# Shaping a nanobody against a TPM domain protein

The starting design is a nanobody that sits with its framework and CDR2 loop against a helix and adjoining loop of the target, a TPM domain-containing protein from Moraxellaceae. All structures here are computer models, and every effect on binding is predicted from them, not measured.

Target: MRHIPQKSLSRLFRQLIFVPYLHNRWLSGELKMTLSKRIAQAERGHRGEIRLIIENHLPIGIAYDKDCHGRALQLFGEYGVWDTAHNTGVLIYVNLCEHDLQIIADRGIDAHACDNWQSLCQNTLIYFKKGEMADGLEWLIGEIGRLLNQYFPCDDVSGNELPDAVVYLK

Starting nanobody: EVQLVESGGGVVQPGGSLRLSCVASRIISSLKHAAWYRQTPGNQRDWLATIKSGGNIRYADSVKGRFTVSRDNAKNTVYLQMNSLRPEDTALYYCRDLESEYWGQGTLVTVSS

Structure prediction before any mutation:
Amino acid sequence: MRHIPQKSLSRLFRQLIFVPYLHNRWLSGELKMTLSKRIAQAERGHRGEIRLIIENHLPIGIAYDKDCHGRALQLFGEYGVWDTAHNTGVLIYVNLCEHDLQIIADRGIDAHACDNWQSLCQNTLIYFKKGEMADGLEWLIGEIGRLLNQYFPCDDVSGNELPDAVVYLK
Amino acid sequence: EVQLVESGGGVVQPGGSLRLSCVASRIISSLKHAAWYRQTPGNQRDWLATIKSGGNIRYADSVKGRFTVSRDNAKNTVYLQMNSLRPEDTALYYCRDLESEYWGQGTLVTVSS
Repeated sequence: MRHIPQKSLSRLFRQLIFVPYLHNRWLSGELKMTLSKRIAQAERGHRGEIRLIIENHLPIGIAYDKDCHGRALQLFGEYGVWDTAHNTGVLIYVNLCEHDLQIIADRGIDAHACDNWQSLCQNTLIYFKKGEMADGLEWLIGEIGRLLNQYFPCDDVSGNELPDAVVYLK
Repeated sequence: EVQLVESGGGVVQPGGSLRLSCVASRIISSLKHAAWYRQTPGNQRDWLATIKSGGNIRYADSVKGRFTVSRDNAKNTVYLQMNSLRPEDTALYYCRDLESEYWGQGTLVTVSS
């Protein structure tokens, strides 16, 4: 396996000069609650679990060494998205500074639905480019829910394995 | 209000070991999802490991193989066993209850010859 360079001074500088109040006004407490309810709705009828994490910028201490994909993998581990009975957790990670969206699916999902993630990311980024962040996330949550219902339906009502609350990292 | 109390920090030589403890107060009736972090001055807290109530554990790559997390549910306590300590492990170590998002006050670990 080839090593991919991960170091970037420009990425570090972007985080240092990022001004959160210009980019996070759309993310109100009311919207976070609405998105949490949409996640709960999207998890009905299937084994999949959805976690949404929104972060202003990469932590300064890691921004030189890690990109948004590496950060998303770290958060997947940190927030326990891996702790589902059938490895059916999905992390949606949004980085405001990098204008980046990552969807990290656990092993139980990746084999069945991986071709769809790229299309979902591209369509969601179109919303983001228009400044329609909330609409894009609601659309994405809904679409992931529909895919999970298609591939991993569940006959029984089971307890939620992961919290539905939106995580905002300042 | 004391929610989580870390202990076990101290000064140790490189290559040494320390065992940290994190005890949850009665207000946190169950420390179901706990995580360990560390912080150096001027930096954000770095995630080290997460342990879930069923005992499932995930480690950050930076500490995998050297650090071990365990729990004692009867004592409402989570432990961090740190082996093969290096000077770069010098930091303030925190535990966190991921359900309530409470943090402890931290315990200092210094690795110095």

Numbering is sequential along each chain, not an antibody scheme. In the binder's framework, Tyr37 hydrogen-bonds to target Glu78, Trp47 lies against target Gln74, Gly77 and Glu78, and Gln44 touches target Pro59. In CDR2, Thr50, Lys52, Asn56 and Arg58 gather around target Trp82, with Lys52 and Asn56 also engaging target Asp83.

## CDR2 and CDR3 along target Glu78 to Asp83

Q: Step 1 makes the binder mutation Arg58Lys. What happens when the arginine resting on target Trp82 becomes lysine?

A: The design ranks about the same, so the start remains the baseline, the best design so far. Lys58 touches target Gly77 and Trp82, suggesting that either long, positive side chain serves here.

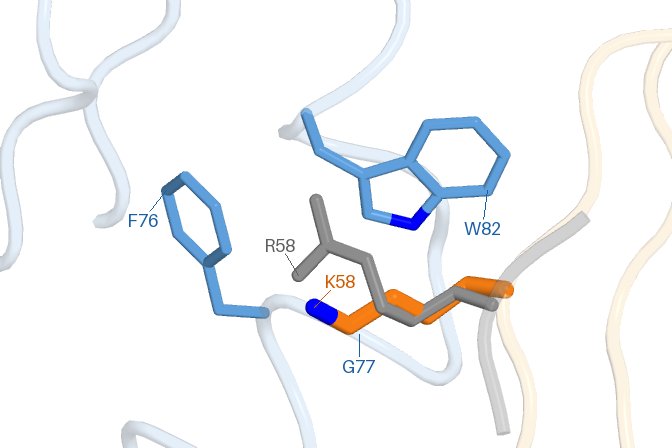
Arg58Lys near target Phe76, Gly77 and Trp82, with the old side chain gray, the new one orange and target residues blue. The close-ups each come from a single predicted structure, whose polar contacts are dashed; some don't hold up in repeat predictions, and the text doesn't count them.

Q: Binder Lys52 contacts target Trp82 and forms a salt bridge with Asp83. What does Lys52Glu do in step 2?

A: Predicted affinity is lower. No reliable pose emerges, but a likely cause is that glutamate replaces attraction to Asp83 with repulsion.

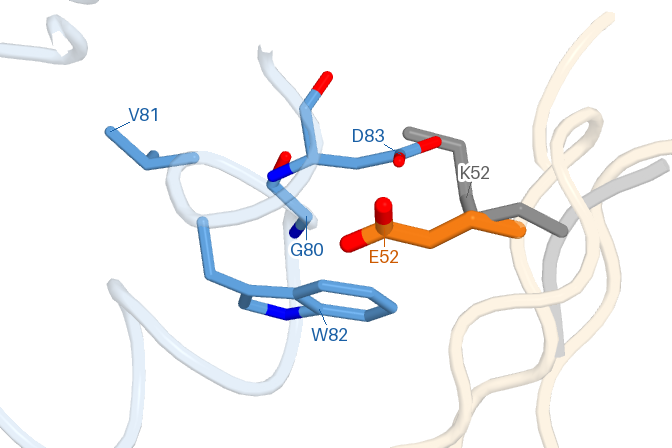
Lys52Glu laid onto the earlier design's pose, with target Gly80, Val81, Trp82 and Asp83.

Q: In CDR3, Leu98 only grazes target Glu78. How does Leu98Gly fare in step 3?

A: The ranking is essentially unchanged, and leucine stays. Gly98 brushes target Tyr79, while binder His33 gains contact with that ring and binder Glu99 forms a salt bridge with target Arg51. New contacts alone do not guarantee a higher rank.

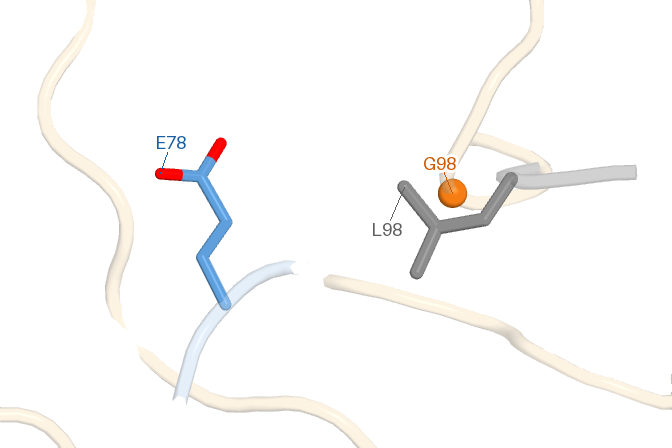
Leu98Gly beside target Glu78.

Q: Step 4 is Lys52Pro. What follows when proline replaces the lysine facing target Trp82 and Asp83?

A: The variant ranks lower, and its placement is uncertain. Proline cannot form the salt bridge and may also distort the CDR2 backbone.

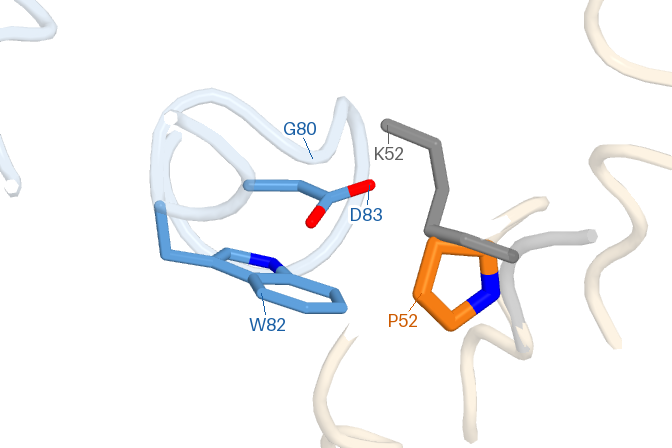
Lys52Pro laid onto the earlier design's pose, with target Gly80, Trp82 and Asp83.

Q: Binder Asn56 touches target Trp82 and hydrogen-bonds to Asp83. What comes of Asn56Phe in step 5?

A: It is predicted to bind worse, with no dependable pose to inspect. Phenylalanine cannot supply the hydrogen bond, and its ring may be too bulky for this partly polar spot.

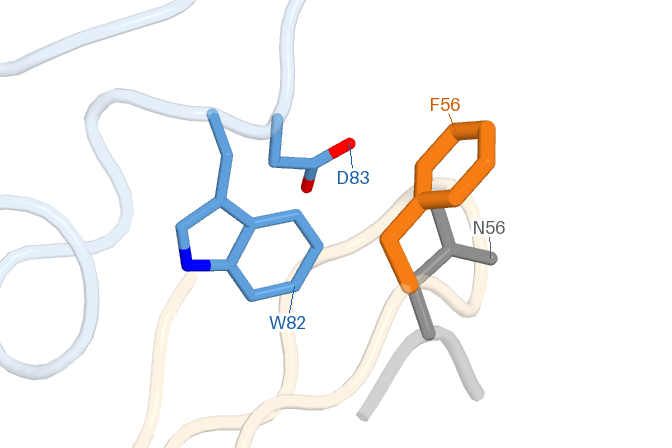
Asn56Phe with target Trp82 and Asp83.

## Target Tyr79 and its surroundings

Q: Step 6 tries Leu98Phe. What does a ring do where the binder's leucine skims target Glu78?

A: The design ranks far higher and becomes the baseline. Phe98 and binder His33 both settle against target Tyr79, and binder Arg96 gains a salt bridge to target Glu78. The larger side chain probably fills space that leucine and glycine leave open, helping its neighbours engage.

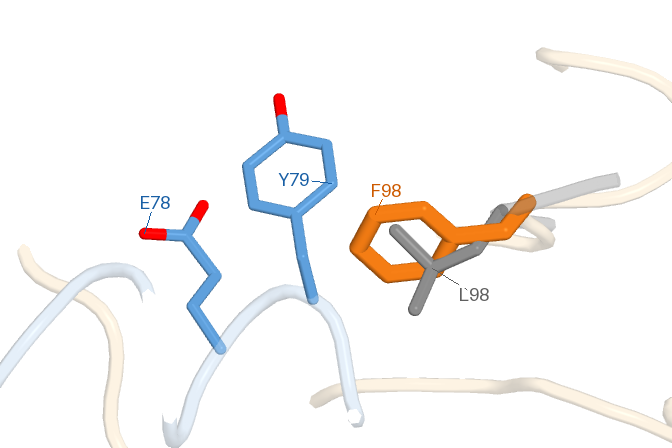
Leu98Phe with target Glu78 and Tyr79.

Q: With Phe98 in place, step 7 makes Arg58Gly. How does removing the side chain on target Trp82 affect the design?

A: The modelled interaction gets weaker. Gly58 hardly reaches Trp82, so the loss likely reflects packing that arginine and lysine can both provide.

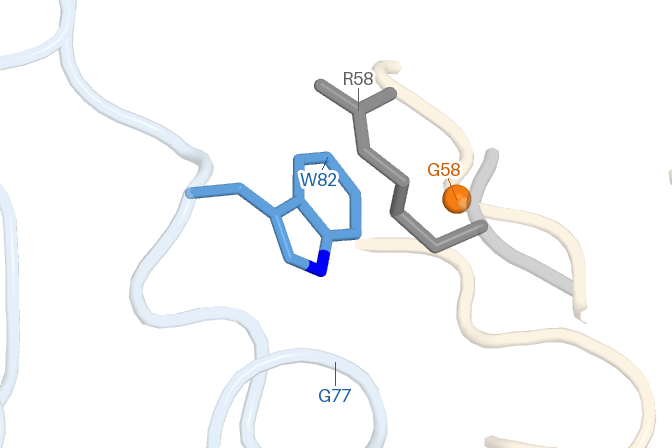
Arg58Gly near target Gly77 and Trp82.

Q: His33, in the binder's CDR1, now leans on target Tyr79. What does His33Ala bring in step 8?

A: Predicted affinity is much lower. Ala33 makes no lasting target contact, and binder Arg96 loses its salt bridge, although Phe98 picks up contact with target Glu78. Histidine may support the arrangement around it as well as touching the target itself.

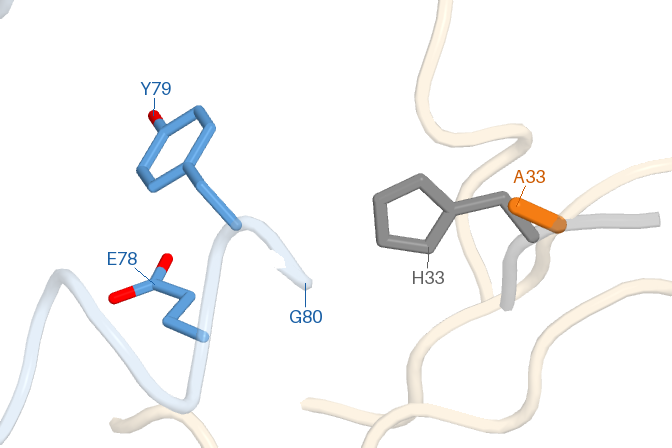
His33Ala with target Glu78, Tyr79 and Gly80.

Q: Binder Arg96 pairs with the charge of target Glu78. Where does Arg96Ser rank in step 9?

A: Far below the baseline, and without a trustworthy pose. Serine is short and neutral, so it presumably cannot span the gap or complement the glutamate.

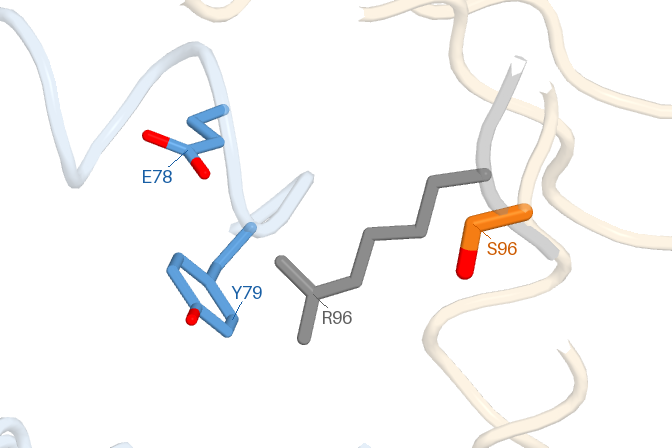
Arg96Ser near target Glu78 and Tyr79.

## CDR2 at target Trp82 and Asp83

Q: Step 10 is Lys52Asn. What if a neutral amide replaces the lysine that touches target Trp82 and forms a salt bridge with Asp83?

A: The design is predicted to bind better, making Lys52Asn/Leu98Phe the baseline. Asn52 touches both residues and hydrogen-bonds to Asp83. Binder His33 leaves target Tyr79 to hydrogen-bond to Asp83 too, and binder Arg58 reaches target Gly77. Meanwhile, binder Asn56 loses its hydrogen bond and Gln44 its contact with target Pro59. A shorter donor may give His33 room while still satisfying the aspartate.

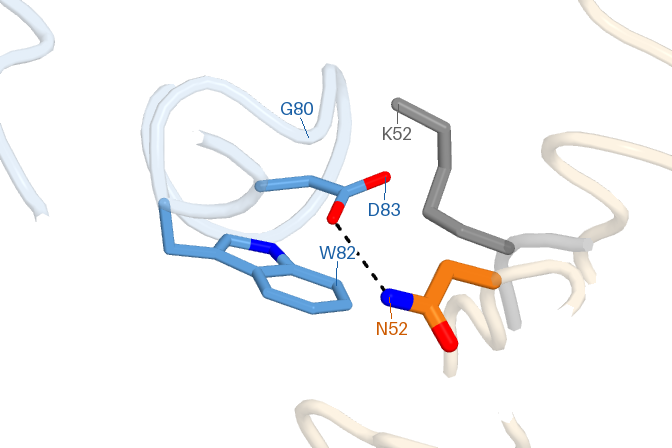
Lys52Asn with target Gly80, Trp82 and Asp83.

Q: Binder Arg58 now covers target Gly77 and Trp82, close to the like charge of target Arg107. What does Arg58Gly do on this baseline in step 11?

A: It ranks much worse. Glycine keeps only a glancing contact with Trp82, and the lost packing apparently outweighs any relief from repulsion.

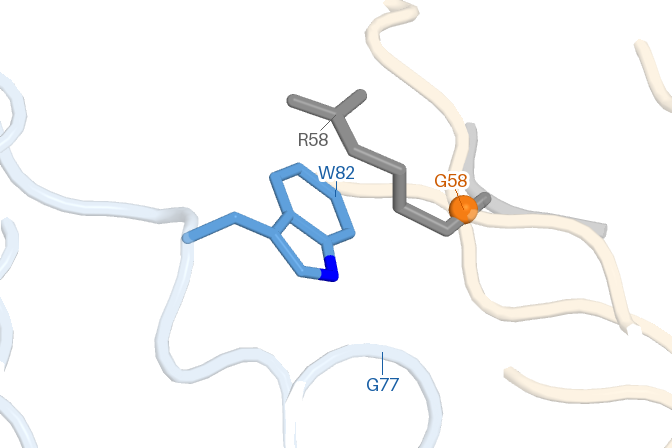
Arg58Gly beside target Gly77 and Trp82.

Q: Step 12 makes Asn52Val. How does valine compare with the asparagine that touches target Trp82 and hydrogen-bonds to Asp83?

A: The modelled interaction gets far weaker. Val52 touches both residues but offers no side-chain hydrogen bond. Binder His33 lets go of Asp83 and Arg58 of target Gly77, though Gln44 regains target Pro59. Together with the glutamate and proline results, this suggests that position 52 needs a hydrogen-bond donor.

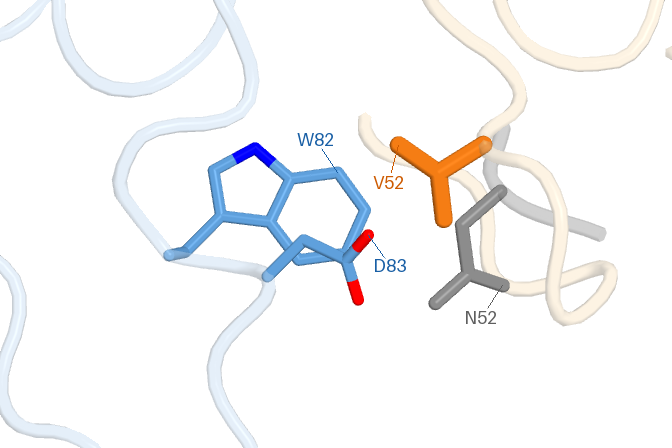
Asn52Val with target Trp82 and Asp83.

## The target helix at Glu78 and Tyr79

Q: Binder Phe98 now lies against target Glu78 and Tyr79. What is the effect of Phe98Met in step 13?

A: Predicted affinity is higher, and Lys52Asn/Leu98Met becomes the baseline. Met98 keeps both contacts, while binder Arg96 gains a hydrogen bond to Tyr79. Flexible methionine may fill the space while letting the arginine settle more favourably.

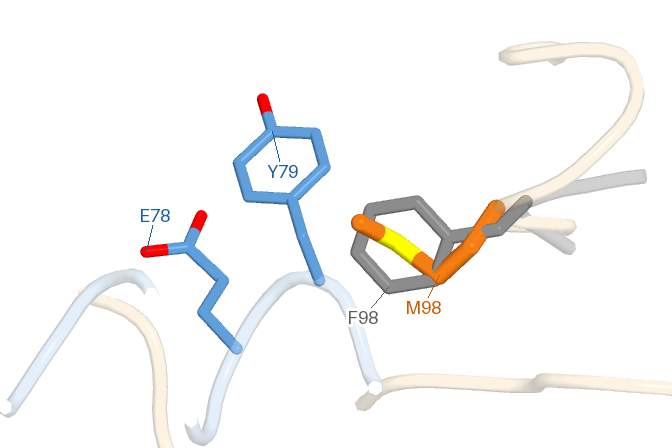
Phe98Met beside target Glu78 and Tyr79.

Q: Binder Thr50 hydrogen-bonds to the backbone of target Glu78. How does Thr50Ser do in step 14?

A: It ranks lower. Ser50 keeps the hydrogen bond, so the contacts do not explain the drop. Threonine's methyl group may help hold the hydroxyl in position.

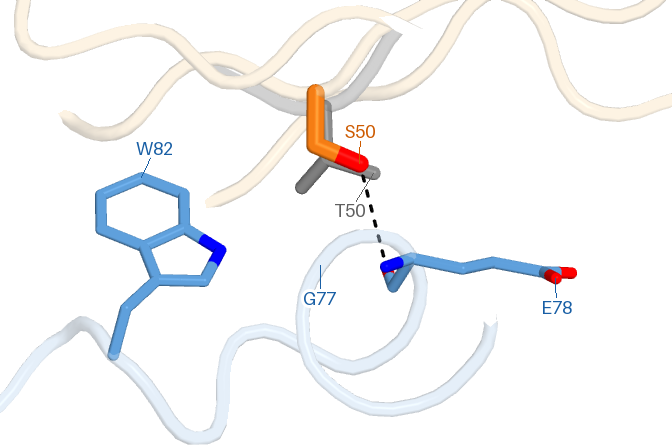
Thr50Ser with target Gly77, Glu78 and Trp82.

Q: Step 15 tries Thr50Gln. What does a longer polar side chain do at that same contact with the target backbone?

A: The variant is predicted to bind much worse, and no convincing pose is found. Glutamine is probably too long for such a close approach.

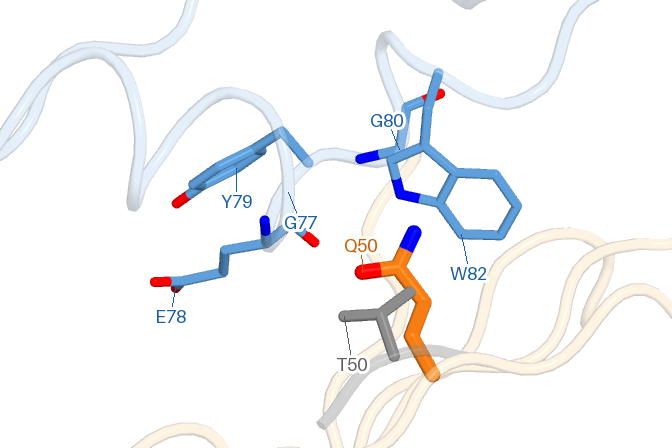
Thr50Gln among target Gly77, Glu78, Tyr79, Gly80 and Trp82.

Q: Binder Arg96 now hydrogen-bonds to target Tyr79. What results from Arg96Ile in step 16?

A: The design ranks worse. Ile96 has no stable contact with the target. A salt bridge appears between binder Asp61 and target Lys66, but seemingly does not make up for arginine's reach and polar tip.

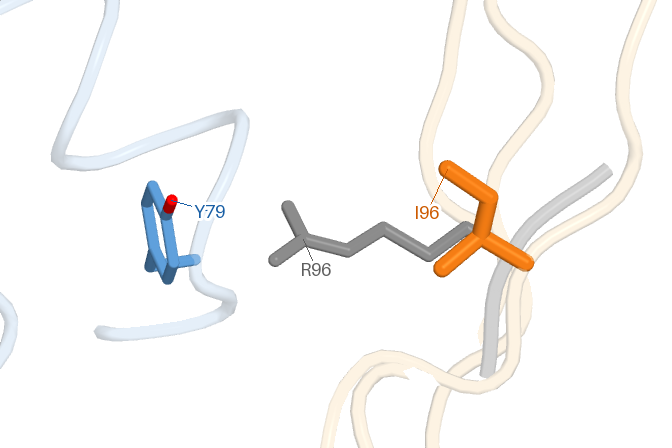
Arg96Ile near target Tyr79.

## The whole interface

The best design overall is Lys52Asn/Leu98Met. It ranks far higher than the start, and its interface is predicted with confidence.

Final nanobody: EVQLVESGGGVVQPGGSLRLSCVASRIISSLKHAAWYRQTPGNQRDWLATINSGGNIRYADSVKGRFTVSRDNAKNTVYLQMNSLRPEDTALYYCRDMESEYWGQGTLVTVSS

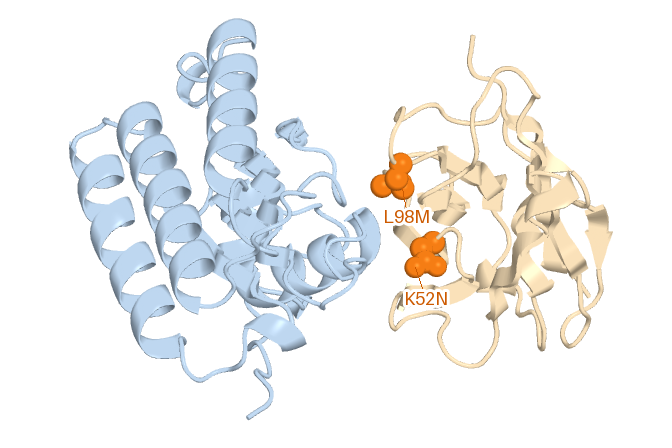
The final complex, with the target pale blue, the binder pale orange and the side chains that differ from the start as orange spheres.

The predictions favour a binder that covers target Glu78, Tyr79, Trp82 and Asp83 with close packing and well-placed hydrogen bonds. Along the helix, they favour methionine at binder position 98, with phenylalanine next, arginine at 96 to reach Glu78 or Tyr79, and threonine at 50 against the target backbone. Binder Tyr37 and Trp47 also hold this helix, and Lys32 hydrogen-bonds to the backbone of target Glu161, though no step tests these three.

At the target's Trp82 and Asp83 loop, the preferred binder has a compact donor, asparagine, at 52, histidine at 33, asparagine over phenylalanine at 56, and a long side chain such as arginine at 58.

The predictions argue against an acidic or nonpolar residue at 52, trimming or lengthening Thr50, and cutting back the side chains at 33, 58 or 96.